User: The target is Methyltransferase type 11 from Methanobacterium; the stretch shown may be one domain of it.
Target sequence: MFENRKLKKIKKLNKKAAKPEFKSDEILKSLKLHENDRIADIGCGGGYFTFKFSKNVGKNGIVYAVDMELECLDYVKDEAQKQGIKNIETVLAEDGSLELENGLSLVFLRNVFHHIEDPVNYFKHLKQFLAPDGRIVIIDYKKTKKINFVNLFGHYTPEDEILSVMENSGYLLSEKFNFLSSQSFILFKNE
Starting antibody, heavy-chain (HC) then light-chain (LC) variable domain: VH: EVKLEESGGGLVQPGGSMKLSCVASGITFGDYFVSWVRQSPEKGLEWVAEINKKSQDYATHYAASVKGRFTISRDDSKSSVYLQMNNLRPEDTGIYYCTTWKRSEPGTDYWGQGTSLTVSS VL: DIVLTQSPASLAVSLGQRATISCRASESPPDILPITRNWFQQRPGQPPKLLIYAESKLASGVPARFSGSGSGTDFSLNIHPMEEDDTAMYFCQQEYGAIITFGGGTKLEIK

This is the structural model for those sequences.
């Protein structure tokens, strides 16, 4: 009974990520992933993007599924094992501390930026894990004039704040995509 | 120098059991996925089983032809992988290789010389 | 299970000429699984050795006269120019999820 509730909750997370308004296929295409990429999916949830990254990077690439919730990580691990997927590793994120393997080609933060308490130091710390050509991808909610959950509970980040934080953290703007109506989608590269 | 050495093969009657071992040297064994692959004149190369790394809970997978009869296991402290084979059939006859692979060196595989198993009355 | 059909089963090629070995999967693997396609060489009395990985990448120490390519369910190994040391059995292989499948093999020899 309790296991079925946890599974149902995680499946809801994946179903939400799959909604057409979030345009997951267009996001994936825009990233121009390569075989053998080394990706960290920060705030992986039920692994919706983790598994899509896993397919795109192939056997020789790797995806680090990072989350604070052990039940999400256990779900991702169990699902990967059932499918025989060998290129996913789970990483428990502890408050104020994130340790990853070196040489990451992409770090993906979708709907996570607004939760980061000290983002400049966070992204400065991340630099050590990036390959020289590594990229940071940030997708987060914008403030809109519509009344919705995001605006009422402060689960958004103004786009100019993202740009300012990343510049102050030692990153360069690489690309910005405008096809998400309610979210920023910005790529940064390591200097 | 990297070396994989299989052992434990031989002659066994149908319905019998046998345990193969493979010992690795010259690598950090815990970093590797480990597989058993067999070869016969009739079927050529055939994957048998694979065991994952500790970080993936040593998850195991089997070819349909051996599932339920064979068990792969490993002991990283001894740099060893094992294949327990029960209810053997003549179709299991062949040379059994252990082979290793790791993601950080995708263009490099290691194979042992193989150990021969014959299942016959 | 997906079957790999390798052709031809036997091939004789003159020294210096081109050898081409084909492999066809009976169907595409499930779309959600990472896949890889490899080629192995096996000389008489030796274990197999990785030759091509990820469809087209050369394994460590493999000379550039070997190449791999593929499209859809078909992939191939090309050897040009053919040399005496290339006399061997060649096996295609596909991995998807936990499943590893080999082709039936091709005996390649000097004509």
Residues are numbered sequentially along each chain. Every structure and binding verdict here is computed, and none has been measured. The first candidate pairs two replacements in CDR-L1, LC P34Q and LC T36E. What do the old residues touch, and what happens?

Advisor: LC P34 packs against target K55, G58 and I85, while LC T36 rests on target K59. With both replacements, predicted binding is improved, so this pair becomes the best design so far. Q34 now hydrogen-bonds to target E35 and to the backbone of target K59, and E36 still packs on K59. Nearby, LC K57 gains a salt bridge with target E35. A likely reason is that polar and acidic groups suit this mixed-charge patch, though the pair can't say which replacement matters more.

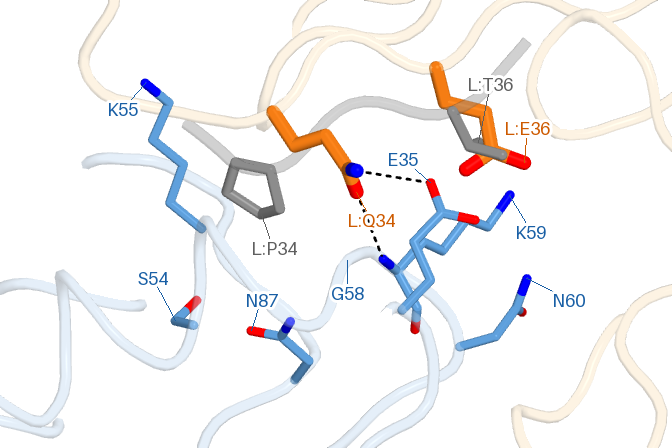
LC P34Q and T36E beside target E35, K55, G58 and K59, with old side chains gray, new ones orange and target residues blue. The close-ups each come from a single predicted structure, whose polar contacts are dashed; some don't hold up in repeat predictions, and the text doesn't count them.

User: On that design, what about HC E50D in CDR-H2? It keeps the acid but shortens it.

Advisor: HC E50 forms a salt bridge with target K86. The shorter acid is expected to hurt, so E50 stays. D50 still makes the salt bridge, but its neighbors shift: HC Q56 and H61 lose their hydrogen bonds to target Q81, and A59 no longer packs there. Perhaps the shorter side chain reaches K86 only by disturbing the rest of the loop.

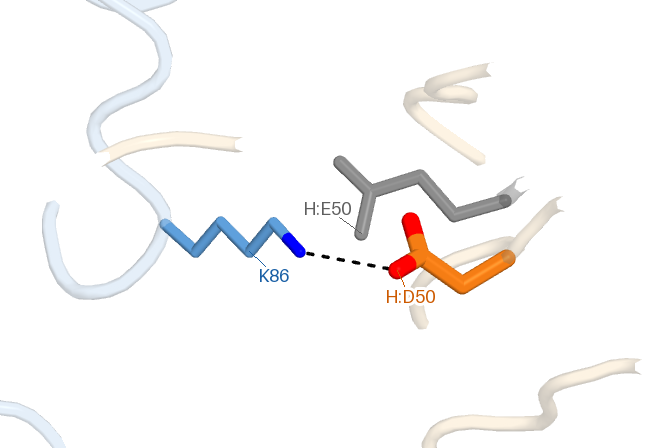
HC E50D facing target K86.

User: Next is LC L33R in CDR-L1, a charge in place of a greasy side chain.

Advisor: LC L33 packs on target I85. The replacement is computed to be strongly unfavorable, and L33 is kept. The model can't place R33 with any confidence, so no new contacts can be read. A charged side chain probably fits poorly where leucine meets a hydrophobic isoleucine.

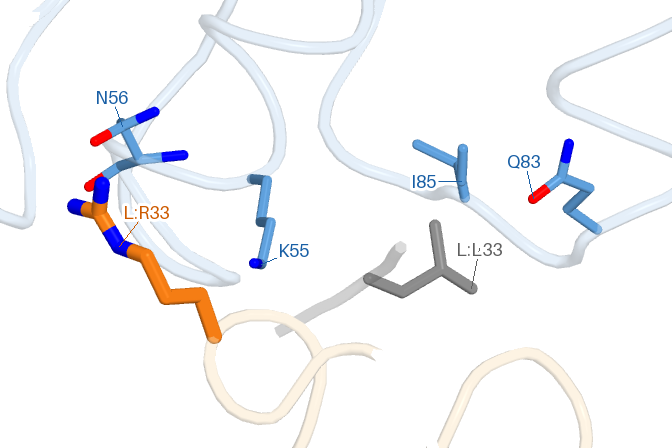
LC L33R, laid onto the earlier design's pose, near target K55, Q83 and I85.

User: And HC R103Y, in CDR-H3?

Advisor: HC R103 is a busy residue. Its side chain hydrogen-bonds to the backbone of target K59, G61 and K86, and it packs on N60, G61, I62 and N87. Computed binding goes down a long way, and R103 remains. The predicted position of Y103 is too uncertain to interpret. Tyrosine lacks arginine's positive charge and has fewer groups for hydrogen bonding, which may be why it can't stand in.

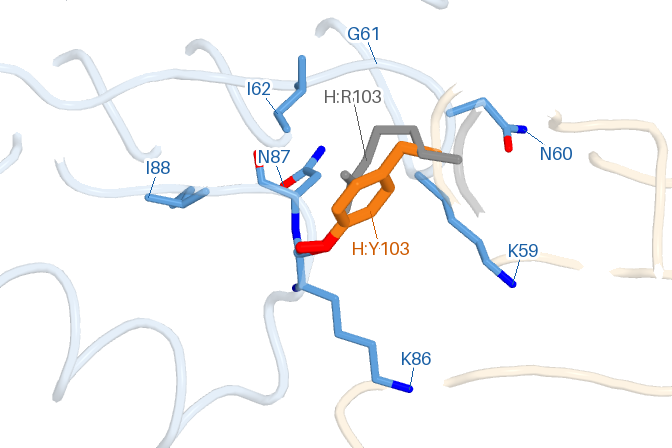
HC R103Y among target K59, N60, G61, I62, K86 and N87.

User: Now a candidate with HC E50S and LC D31Q together. Both remove an acid.

Advisor: HC E50 pairs with target K86. LC D31, in CDR-L1, forms a salt bridge with target K55 and a hydrogen bond to it through its own backbone. Together, the replacements are expected to reduce affinity severely, and the best design so far is unchanged. Neither new residue has a trustworthy placement. Both swaps give up a negative charge facing a lysine, a plausible cause, but their separate shares are unknown.

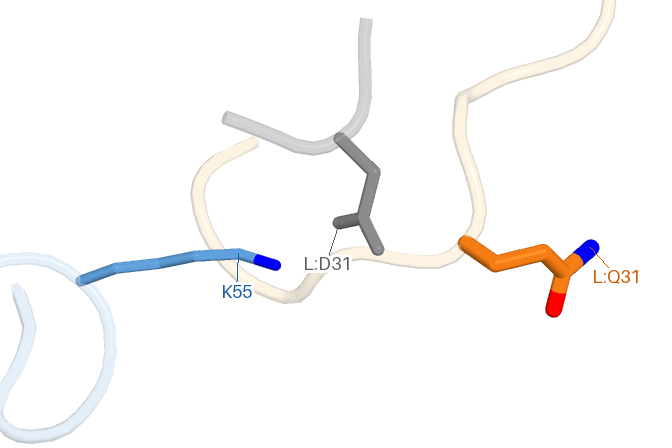
LC D31Q, laid onto the earlier design's pose, near target K55.

User: What if HC S55V in CDR-H2 is combined with HC R103K, which at least keeps the positive charge?

Advisor: HC S55 hydrogen-bonds to target E89, and R103 makes the broad set of contacts already described. Predicted binding is greatly reduced, so both originals stay. The model is unsure where V55 and K103 go. Valine can't replace serine's side-chain hydrogen bond, and lysine offers fewer hydrogen-bonding groups than arginine; either loss could contribute.

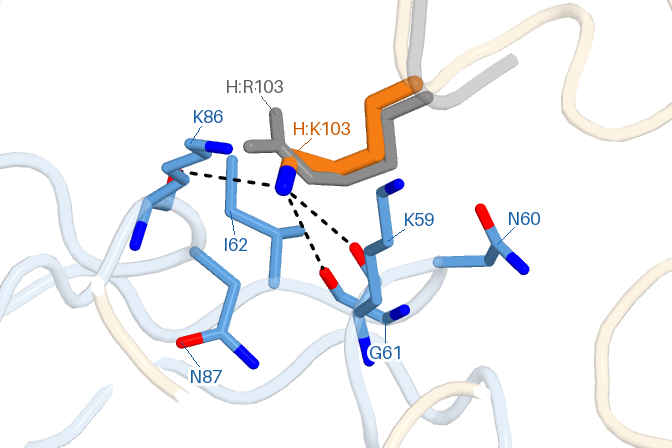
HC R103K near target K59, N60, G61, I62, K86 and N87.

User: Consider LC L33A with LC I99Y, the latter in CDR-L3.

Advisor: LC L33 packs on target I85, whereas I99 has no lasting contact with the target. This candidate is expected to hurt badly, and it is set aside. Neither A33 nor Y99 can be placed reliably. Alanine offers much less hydrophobic surface than leucine, which may matter here, but the effect of I99Y can't be separated from it.

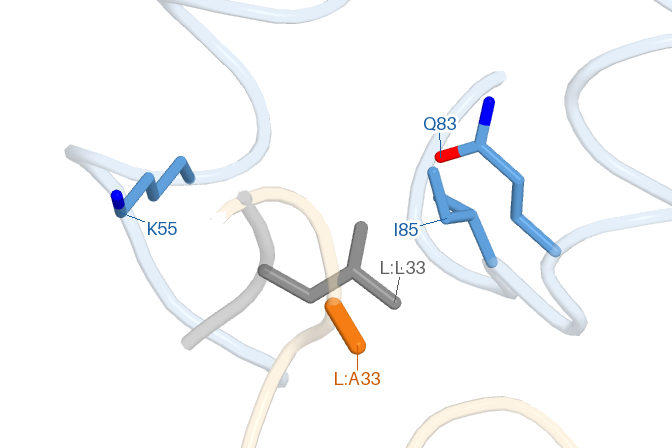
LC L33A near target K55, Q83 and I85.

User: How does HC D57S do alongside HC R103Y?

Advisor: HC D57, in CDR-H2, forms a salt bridge with target K77 and a hydrogen bond with Q81. R103 reaches the backbone of K59, G61 and K86. The combination is computed to be very unfavorable, so neither replacement is kept. Both new side chains lack a dependable pose. Since R103Y alone already brings a large predicted loss, this result says little about D57S.

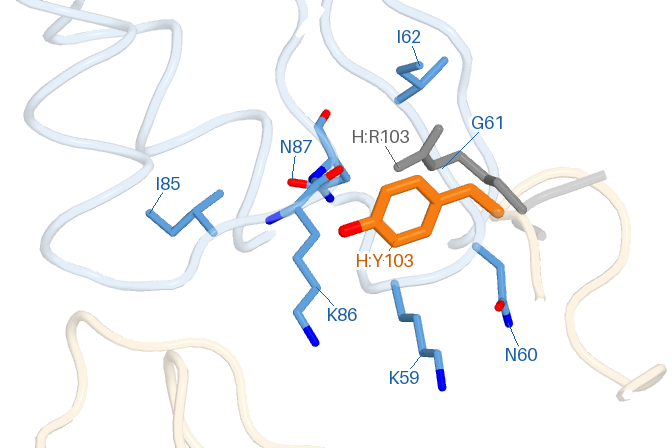
HC R103Y near target K59, N60, G61, I62, I85, K86 and N87.

User: Try a larger aromatic, HC F33W in CDR-H1, with LC K57R in CDR-L2.

Advisor: HC F33 packs on target K86, and LC K57 has its salt bridge with target E35. Computed binding drops sharply, and the best design so far stands. Yet W33 still packs on K86, and R57 still pairs with E35. The listed contacts don't explain the loss, and the pair doesn't show which replacement causes it.

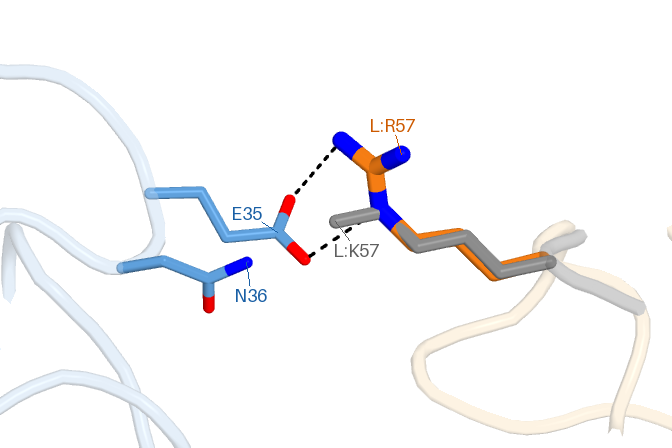
LC K57R near target E35 and N36.

User: Then HC D57E, which lengthens the acid, together with HC R103S?

Advisor: The old D57 engages target K77 and Q81; the old R103 bonds to several backbone positions and packs around them. Affinity is expected to fall steeply, so the candidate is dropped. E57 keeps the salt bridge with K77 and the hydrogen bond to Q81, and adds packing on K77. S103 retains only packing on N60. The small, uncharged serine giving up arginine's contacts is the likelier problem, though the two aren't tested apart.

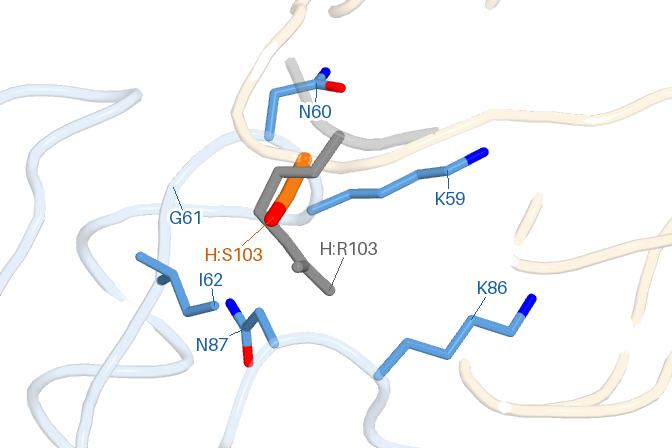
HC R103S near target K59, N60, G61, I62, K86 and N87.

User: What about HC F33D with LC Y53T, a framework position?

Advisor: HC F33 packs on target K86, while LC Y53 makes only slight contact with target N60. Predicted binding is reduced by a wide margin, and both originals remain. The model gives no reliable position for either new residue. An acid might be expected to attract K86, but here that doesn't compensate; losing the aromatic surface may be part of the reason.

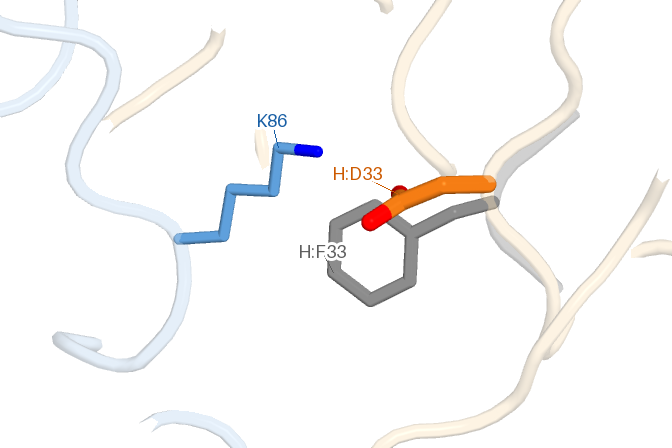
HC F33D facing target K86.

User: HC N52F, in CDR-H2, puts an aromatic in place of a polar side chain. What happens?

Advisor: HC N52 makes only marginal contact with target K86. The replacement is expected to enhance affinity, and with F52 the candidate becomes the best design so far. F52 packs on target G84 and K86, and LC E95 gains a salt bridge with K86. There is a cost: HC R103 loses its hydrogen bonds to the backbone of K59, G61 and K86 and sits near the like-charged target R38. The larger aromatic surface probably outweighs that.

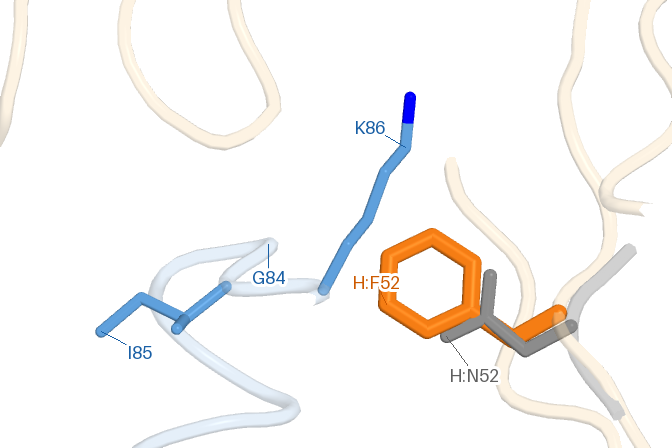
HC N52F near target G84, I85 and K86.

User: With F52 in place, does HC F33Y help by adding a hydroxyl?

Advisor: HC F33 still packs on target K86. Computed binding goes down markedly, so phenylalanine stays. That is surprising, because Y33 keeps the packing and adds a hydrogen bond to the K86 backbone, and R103 recovers its three backbone hydrogen bonds. LC L33 does lose its packing on I85, but the contacts as a whole don't account for so large a drop.

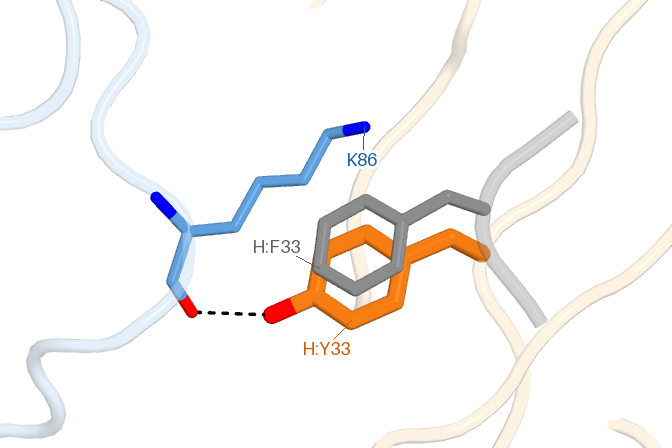
HC F33Y facing target K86.

User: Next, LC K57I together with LC G97N in CDR-L3.

Advisor: LC K57 forms a salt bridge with target E35, and G97 lightly touches target Q83 and G84. The candidate is expected to do much worse, and it isn't adopted. I57 has no steady contact with the target, N97 still makes only light ones, and LC L33 loses its packing on I85. An uncharged isoleucine can't replace the salt bridge, a possible cause, but G97N may contribute too.

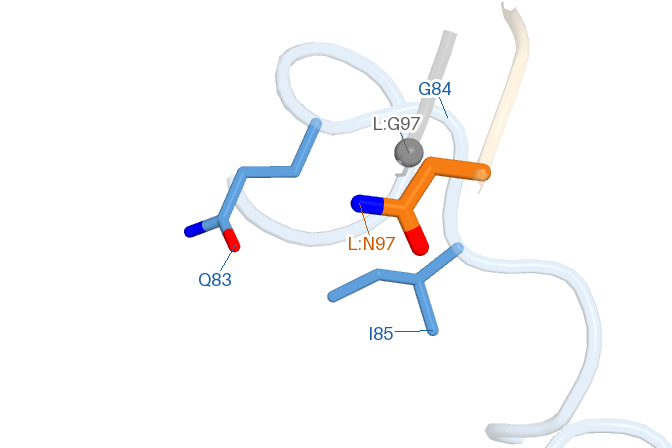
LC G97N near target Q83, G84 and I85.

User: And LC I32V with LC L33T, neighbors in CDR-L1?

Advisor: LC I32 makes slight contact with target K55, while L33 packs on Q83 and I85. Together the replacements are computed to be highly unfavorable, so the originals are kept. V32 has no steady contact, and T33 only grazes K55. Threonine is smaller and more polar than leucine, which probably weakens the hydrophobic contact with I85, although I32V changes at the same time.

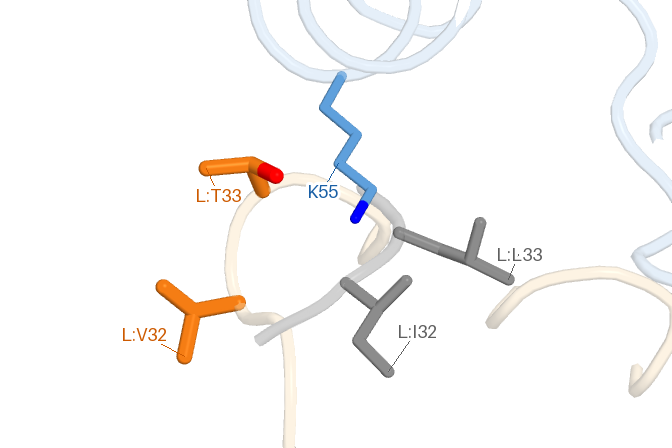
LC I32V and L33T near target K55, with the old binder laid onto the new pose.

User: Now HC K53I in CDR-H2, with LC Q34P, which restores the starting proline.

Advisor: HC K53 only skims target E89. LC Q34 packs on target G58 and hydrogen-bonds to the K59 backbone. With both replaced, predicted binding is improved, and this candidate becomes the best design so far. I53 still only skims E89, while P34 packs on K55 and G58. HC R103 gains a salt bridge with E89 and a hydrogen bond to the K86 backbone. Removing K53's competing positive charge may favor R103's pairing with E89, but the two replacements share the credit.

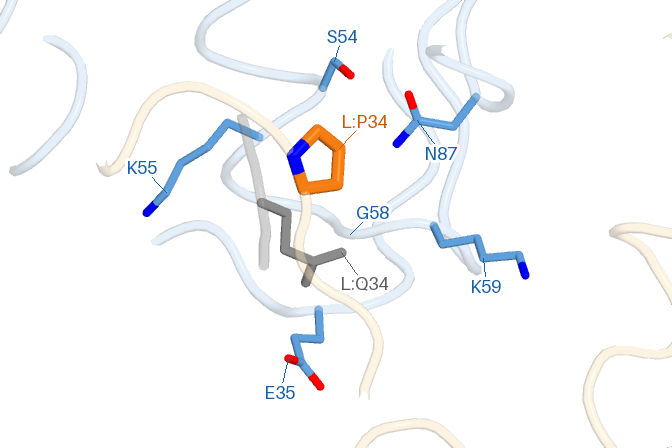
LC Q34P near target E35, K55, G58 and K59.

User: Which design comes out best overall?

Advisor: That last one does, and it is predicted to be far better than the start. It differs by HC N52F, HC K53I and LC T36E, with LC P34 back as it began.
Best design, HC then LC: VH: EVKLEESGGGLVQPGGSMKLSCVASGITFGDYFVSWVRQSPEKGLEWVAEIFIKSQDYATHYAASVKGRFTISRDDSKSSVYLQMNNLRPEDTGIYYCTTWKRSEPGTDYWGQGTSLTVSS VL: DIVLTQSPASLAVSLGQRATISCRASESPPDILPIERNWFQQRPGQPPKLLIYAESKLASGVPARFSGSGSGTDFSLNIHPMEEDDTAMYFCQQEYGAIITFGGGTKLEIK

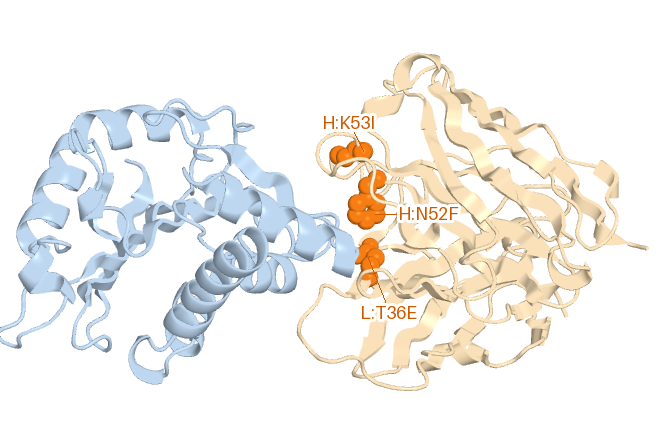
The whole complex, with the target pale blue, the binder pale orange and the side chains that differ from the start as orange spheres.

User: So what does this target want from a binder?

Advisor: The predictions favor acids facing its lysines. HC E50 and LC E95 pair with target K86, E95 also with K59, HC D57 with K77, and LC D31 with K55. At position 50 even the shorter aspartate is predicted to be worse. The evidence on D31 is confounded, and D57 was changed only alongside R103, so its own importance is unsettled.

They also favor aromatic surface near K86. HC F52 helps on its own. HC F33 looks best left as phenylalanine: tyrosine alone fares much worse, and tryptophan and aspartate do so in pairs.

HC R103 looks essential as arginine. Tyrosine fails alone in the predictions, and no candidate with lysine or serine there does well. LC L33 should stay large and greasy against I85: arginine alone is strongly unfavorable, and alanine and threonine appear only in losing pairs.

Other lessons are softer. LC E36 and HC I53 each arrived in a favorable pair, so neither has proven its worth alone. LC position 34 appears in favorable pairs as both glutamine and proline, which leaves the choice open. Keeping HC S55 and LC K57 is the cautious course, since replacements there appear only in losing pairs.

What to avoid, then, is removing acids that face lysines, putting a charge at LC 33, or trading away HC R103. Preserved contacts are no guarantee either: HC F33Y keeps its packing and gains a hydrogen bond, yet is still predicted to bind much less well.